The binder covered a patch of strands and loops on a bacterial acyltransferase, where aliphatic and aromatic side chains lay among charged groups and exposed backbone. All structures and effects on binding described here were computed predictions, not measurements.

Target sequence: MMINETSKRVIYFREHDAKVVGKGSFYLDQIVWLNGDQVVLGESVGFNFGCYVNGYGGLTIGDRSRIGPLSTIHTANHVFDDPDVPLLEQGWIKQPVTIGEDCWVAMSVCVLPGVTIGDRCVIGAGSVVTKDIPPDSVAVGNPCRVIRNRRAGRSG

Starting binder sequence: GKSLLKEAKEVARELLPLVKDVSADEVVVAQGGKPEDASPDKKKRFKRSLQLVPKYVLSVGGNDDEMDDPELESMEMMLAMMKMFRDAIKKS

The two are predicted to dock like this:
């Protein structure tokens, strides 16, 4: 029997939930959290409901970044170099993912293994991030492409 | 008075039937993408997500005063996203 003893939807990561848990990092409702011992979270990192995070290959997320609902982060791929060997017998390649500080990864974004998303990026809803995203980018799409630089035209 | 949660629920109620009546390709167009470039499975997943987020919003009980700051921020971000897609789908 499942008992819901709380109406709170904000859950703060405990110190041992990840390799590093920066102060104030949290998730909303429920997420799938795998291999947290290989995840480094900055301060005030937030995951919305329904995220899937597998840190097997290493994951670092910088301060104040927000991962939108139902987004997925993958950090490893199956080896498939030998067509004569079943996929599950060929092992895994760890491909660490880095997401910078002050990023907004919107809803239903898929971040693929080995990707670096630079600081201060906005990744549009439904994007599939297959390649690195430079800092200060707005990027969208499946596959994800940079559509503008947030610093363009801003001189002071 | 004017409540973030109340507005989010109003937009969610408006968005749900709009998403139900559009195809995964139309959702990609609303996103600003080209359907022919997008993975079919990921298009369907995205359309499903556009249904699940407003359903989640409608499931949230209480009022703004009962929400912690991270919940309020999250609701603001979901509201902005839902409005964007509502407007984009209506224009198509």
């Amino acid at each position: 029997m499942m008992i819901n003893e709380t109406s709170k939807r904000v859950i703060y990561f405990r110190e041992h939930d990840a390799k590093v848990v920066g102060k104030g990092s949290f998730y909303l409702d429920q997420i799938v959290w795998l291999n947290g011992d290989q995840v480094v979270l900055g301060e005030s990192v937030g995951f919305n409901f329904g995220c899937y995070v597998n840190g097997y290959g290493g994951l670092t997320i910088g301060d104040r970044s927000r991962i939108g609902p139902l987004s997925t982060i993958h950090t490893a791929n199956h080896v498939f170099d030998d067509p004569d060997v079943p996929l599950l017998e060929q092992g895994w390649i760890k491909q660490p993912v880095t997401i910078g500080e002050d990023c907004w990864v919107a809803m239903s974004v898929c971040v693929l293994p080995g990707v670096t998303i630079g600081d201060r990026c906005v990744i549009g809803a439904g994007s599939v991030v297959t390649k690195d995203i430079p800092p200060d980018s707005v990027a969208v799409g499946n596959p994800c492409r940079v559509i503008r630089n947030r610093r363009a035209g801003r001189s002071g | 008075g004017k409540s973030l949660l109340k507005e989010a629920k109003e937009v969610a109620r408006e968005l749900l039937p709009l998403v139900k009546d559009v195809s995964a390709d139309e959702v990609v167009v609303a996103q600003g993408g080209k359907p022919e470039d997008a993975s079919p499975d990921k298009k369907k997943r995205f359309k499903r997500s556009l249904q699940l987020v407003p359903k989640y919003v409608l499931s949230v009980g209480g009022n703004d005063d009962e929400m912690d700051d991270p919940e309020l921020e999250s609701m603001e971000m979901m509201l902005a996203m839902m409005k964007m897609f509502r407007d984009a789908i209506k224009k198509s």

In the starting model, the 92-residue minibinder laid helices 3 and 4 across target Pro69, Leu70 and Met107. Its footprint ran from target Arg9 and Phe26 to target Ala125, Gly126 and Asn142. Each mutant was compared with the parent sequence, meaning the best design up to that point. Target residues are labelled as such, and all others belong to the binder.

Q31M/F46L seemed to hurt predicted binding. Gln31 in helix 2 had hydrogen-bonded to the backbone of target Ala125 and Gly126, while Phe46 in helix 3 had covered that loop and target Met107 and Ser108. Both replacements only grazed the surface, probably because methionine cannot donate those bonds and leucine fills less space.

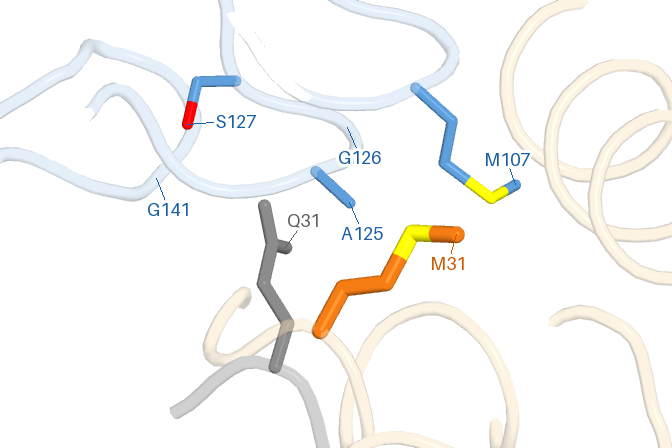
Q31M near target Met107, Ala125 and Gly126, with the old side chain gray, the new one orange and target residues blue. These views use one predicted model apiece and draw its polar contacts as dashes; the text goes by what most predictions agree on, which may be fewer bonds.

For Q31M/G33Q/M67L/E73D, binding was expected to fall. Met31 again gave up the backbone bonds, although loop residue Gln33 formed one to target Gly126. Asp73 kept the salt bridge to target Arg66, and Leu67 added little contact. The binder shifted and Lys42 left target Cys110 and Val128, suggesting that the new bond did not offset the losses.

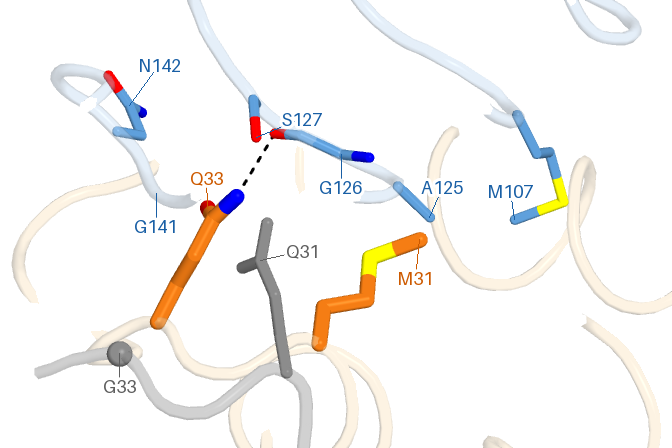
Q31M/G33Q beside target Ala125, Gly126 and Asn142.

Following E71N/F85Y, predicted binding was greatly reduced, and the binder could not be placed reliably. In helix 4, Glu71 had rested against target Arg9, and Phe85 against target Ala125. Removing a complementary charge or adding a hydroxyl at a nonpolar contact could have been responsible.

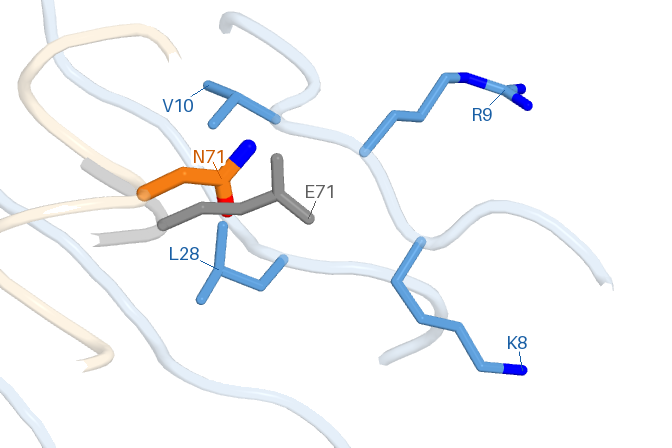
E71N near target Lys8, Arg9 and Val10.

The S49I/V53F mutant was predicted to bind far worse, with no dependable binding mode. In helix 3, Ser49 had hydrogen-bonded to target Ser108, and Val53 had fitted against target Pro69 and Met107. Isoleucine lacks the hydroxyl, and phenylalanine may have been too bulky.

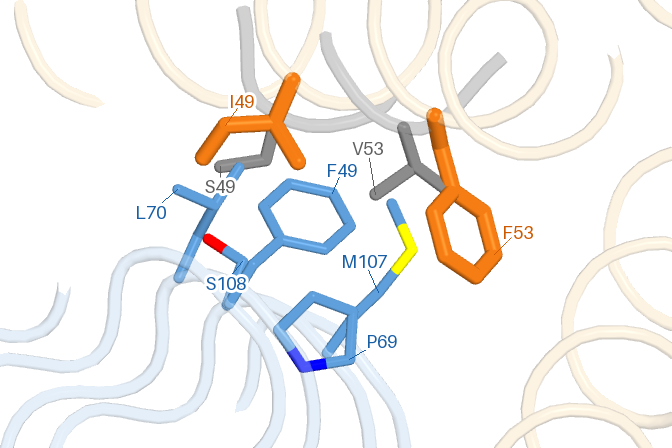
S49I/V53F with target Pro69, Leu70, Met107 and Ser108.

Due to A38M/M78L, the modelled interaction was severely undermined. Loop residue Ala38 had touched target Asn142, and Met78 in helix 4 had contacted target Pro69. Added bulk in the loop or branching in the helix might have spoiled the fit, but the structure was too uncertain to tell.

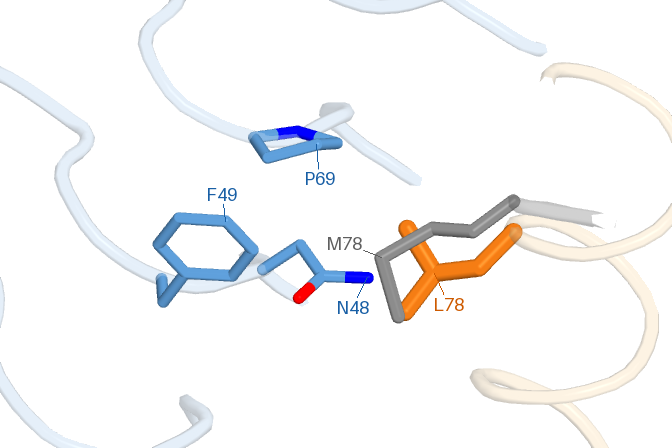
M78L beside target Asn48, Phe49 and Pro69.

The predicted affinity conferred by K42A/E71K trailed far behind that of the parent sequence, and no credible complex emerged. Ala42 lacked the long chain that had lain against target Cys110 and Val128. Lys71 put a positive charge where glutamate had met target Arg9, plausibly causing repulsion.

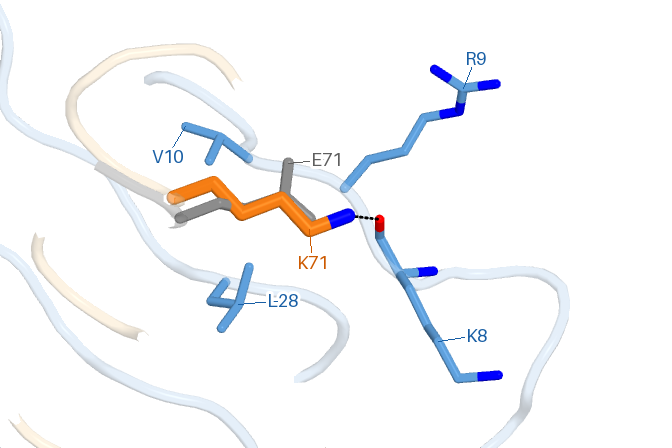
E71K near target Lys8, Arg9 and Leu28.

A38V/K42R/E73D appeared to weaken predicted binding. Arg42 hydrogen-bonded to the backbone of target Ser108 and Gly126, but Arg45 and Gln31 lost their bonds to those backbones, which suggested competition for the same partners. Val38 lost steady contact with target Asn142, while Asp73 still paired with target Arg66.

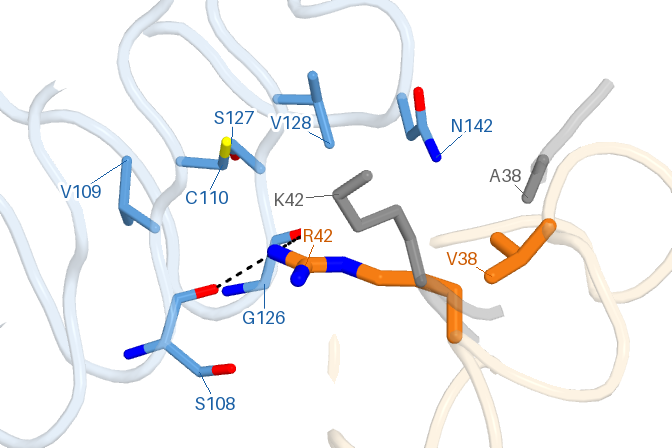
A38V/K42R with target Ser108, Gly126 and Asn142.

For S74D/F85Y, binding was expected to fall sharply, and the binder's placement was unresolved. Ser74 in helix 4 had hydrogen-bonded to target Asn48, at a site where burying a charge may be costly. However, F85Y had now appeared in two strongly disfavored mutants, so the aspartate could not be singled out.

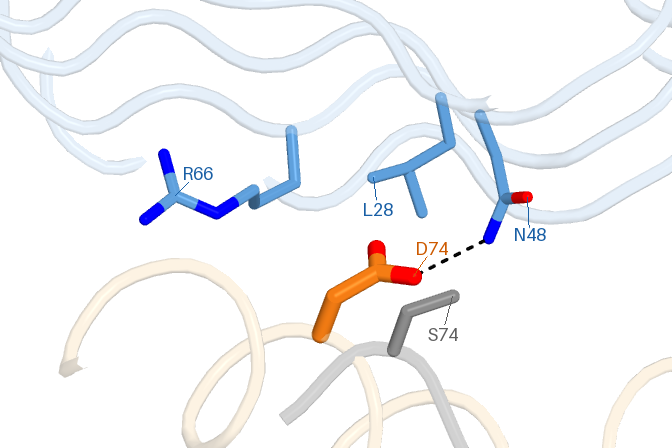
S74D among target Leu28, Asn48 and Arg66.

Following S49H/L52M/V60I, predicted binding was enhanced, and this mutant replaced the starting design as the parent sequence. His49 kept the hydrogen bond to target Ser108 and added packing against target Leu70 and Ser108. Met52 and Ile60 retained their predecessors' partners, target Leu70 and Arg9 respectively. A ring that both bonds and packs was a plausible source of the gain, although no edit was tested alone.

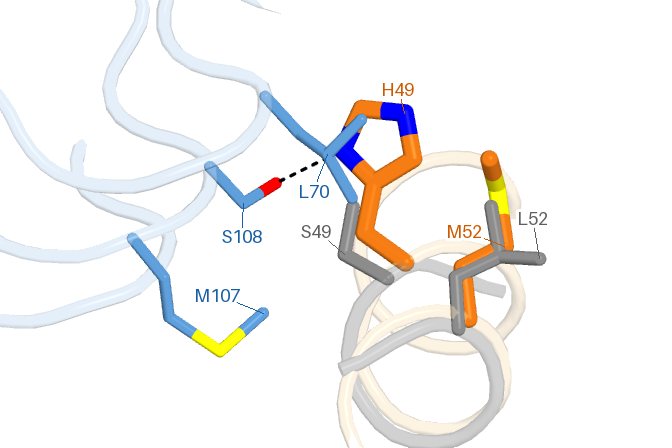
S49H/L52M beside target Leu70, Met107 and Ser108.

The A38M/F46K mutant bound far worse in the prediction. Lys46 hydrogen-bonded to target Ser108 but gave up the phenylalanine's packing against target Met107 and Ala125. Met38 still touched target Asn142, yet the backbone bonds from binder positions 38 and 39 to that residue disappeared, as did the bonds made by Gln31. The new polar contacts apparently could not compensate.

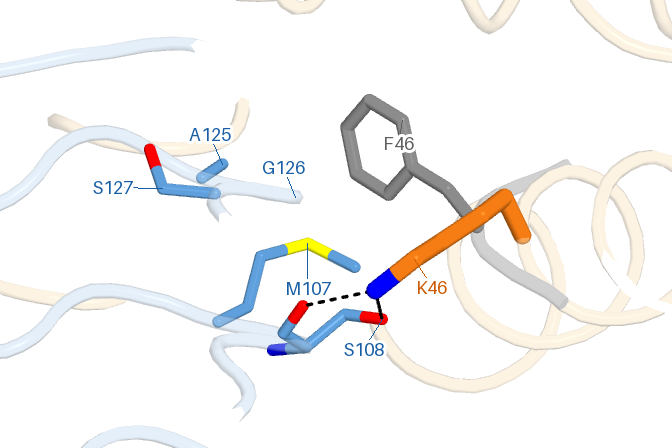
F46K near target Met107, Ser108 and Gly126.

Due to Q31S/D37S/R45E/F46L, the modelled interaction was reinforced, and all four edits were carried forward. Position 37 exchanged a salt bridge with target Arg145 for a hydrogen bond to the backbone of target Asn142, and Val53 gained contact with target Phe49. However, Ser31 lost the glutamine's bonds, Glu45 lost the arginine's bonds to target Leu70, Thr72 and Ser108, and Leu46 rested only on target Gly126. These contacts did not explain the improvement.

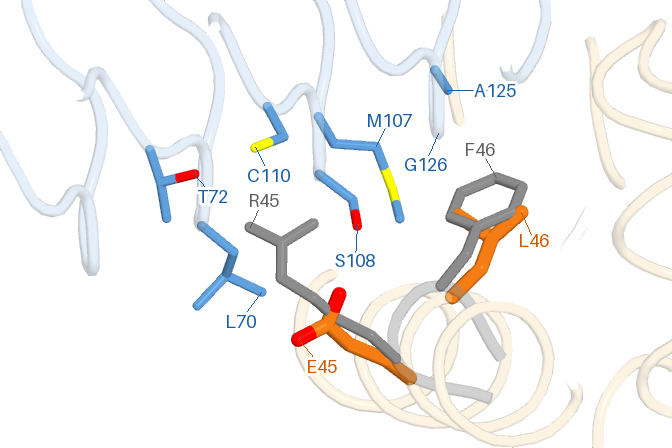
R45E/F46L with target Leu70, Thr72, Ser108 and Gly126.

The computed affinity of H49Y/I60M/A80L fell far short of that of the parent sequence, with no reliable docked structure. Tyrosine may have been too long to reproduce the fit of His49 against target Leu70 and Ser108. The edits at Ile60, beside target Arg9, and Ala80, which had only brushed target Trp104, could also have contributed.

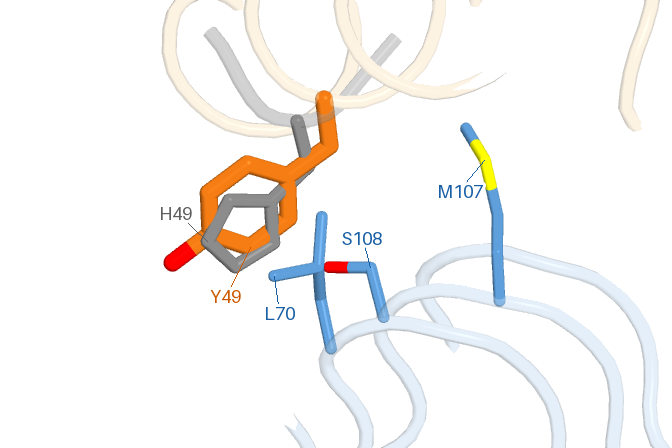
H49Y beside target Leu70, Met107 and Ser108.

G33N/V53G/Y56W/E71L seemed to hurt predicted binding badly and left the complex undefined. Gly33 had been peripheral, but Val53 had contacted target Phe49 and Pro69, Tyr56 had lain against target Asp29 and Phe49, and Glu71 had formed a salt bridge with target Arg9. Lost packing, a helix loosened by glycine, a larger ring and a missing charge were all possible causes.

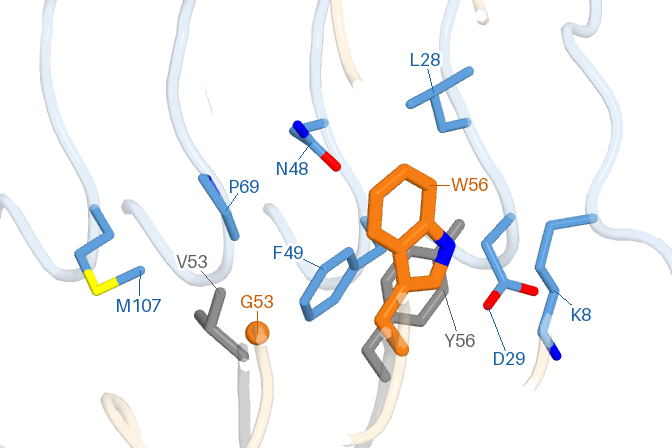
V53G/Y56W near target Asp29, Phe49 and Pro69.

For K42Q/L46R/P70F/M81I, binding was expected to drop steeply. Gln42 stayed marginal, while Arg46 bonded to the backbone of target Gly126. Phe70 traded target Val10 for target Tyr12, and Ile81 added target Trp104 and Ala106. The contacts gave no clear reason for the decline, though a charge at position 46 may have been costly to bury.

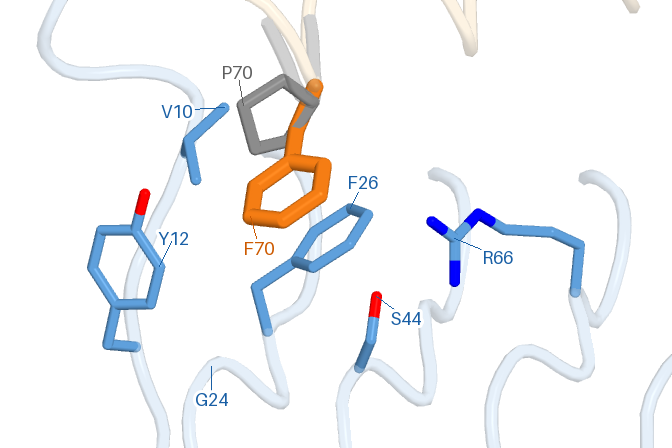
P70F among target Val10, Tyr12 and Phe26.

Following S37T/Y56S/I60D/P70F, predicted binding was much reduced, and no trustworthy arrangement was found. The edits removed the ring that had covered target Phe49 and the nonpolar chain against target Arg9, so lost packing was a likely factor. They also altered the residues facing target Asn142 and Phe26.

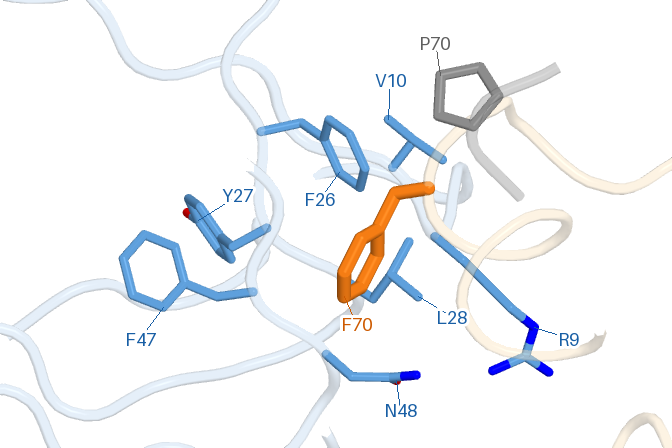
P70F laid onto the earlier design's pose, with target Val10, Phe26 and Leu28.

The S37Y/Y56H/D68L/M77Y mutant was predicted to bind worse. His56 hydrogen-bonded to target Asp29 while staying against target Phe49, and Leu68 settled on target Lys8 and Val10. Tyr37, however, traded the bond to target Asn142 for contact with target Pro143, and Tyr77 kept target Trp104 but lost target Arg66. Those losses may have outweighed the gains.

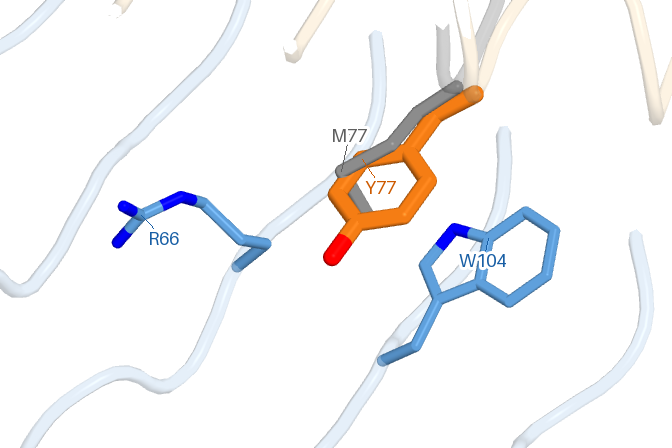
M77Y beside target Arg66 and Trp104.

Due to S74M/M81T, the modelled interaction was strengthened, and both edits entered the parent sequence. Ser74 had by then rested only on target Leu28, whereas Met74 also reached target Phe26, Gly46, Phe47, Asn48 and Arg66. Thr81 preserved the contact with target Met107. The flexible, nonpolar methionine probably filled space that serine had left empty, although its effect was not isolated.

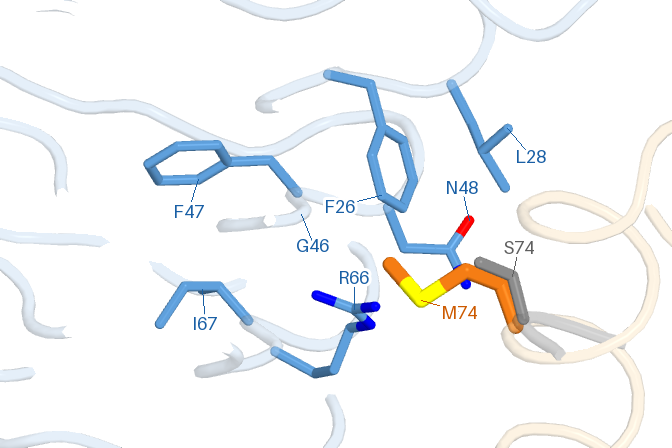
S74M among target Phe26, Leu28, Asn48 and Arg66.

The predicted affinity conferred by G32A/V53T/Y56A lagged far behind that of the parent sequence, and the binder's position was uncertain. Gly32 had scarcely met the target. More likely causes were the hydroxyl of Thr53, introduced where valine had faced nonpolar target Pro69 and Met107, and the removal of the Tyr56 ring from target Asp29 and Phe49.

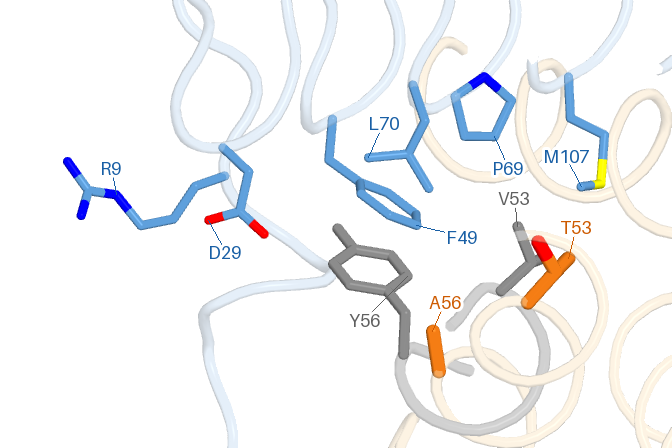
V53T/Y56A with target Asp29, Phe49, Pro69 and Met107.

The best design overall carried Q31S/D37S/R45E/F46L/S49H/L52M/V60I/S74M/M81T. It was predicted to bind far better than the starting design, and its interface was modelled with confidence.

Final binder sequence: GKSLLKEAKEVARELLPLVKDVSADEVVVASGGKPESASPDKKKELKRHLQMVPKYVLSIGGNDDEMDDPELEMMEMMLATMKMFRDAIKKS

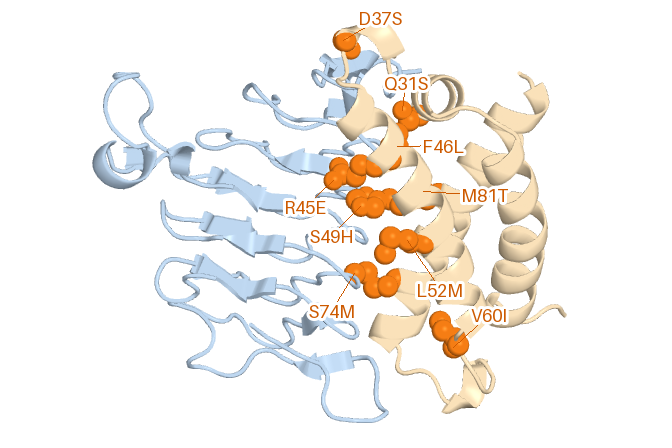
The final complex, with the target pale blue, the binder pale orange and side chains that differ from the start as orange spheres.

Because edits always came in groups, preferences at single positions remained inferences. Along helix 3, the predictions favored a largely nonpolar face, with Leu46 on target Gly126, Leu50 and a compact Val53 around target Met107 and Pro69, and Met52 on target Leu70. They also favored a small hydrogen-bonding ring, His49, at target Ser108 and an aromatic Tyr56 over target Asp29 and Phe49, followed in the loop by a nonpolar Ile60 against target Arg9.

Along helix 4, they favored long, flexible nonpolar chains: Met74 near target Phe26 and Leu28, Met77 on target Trp104, and Met78 on target Phe49 and Pro69. Pro70, Thr81 and Phe85 extended this packing, while the acidic Glu71 and Glu73 paired with target Arg9 and Arg66. The changes to avoid, each seen only in mutants with weaker predicted binding, were a positive charge at position 46, glycine or a bulky or polar residue at 53, loss of the ring at 56, phenylalanine at 70, loss of the acid at 71 and tyrosine at 85.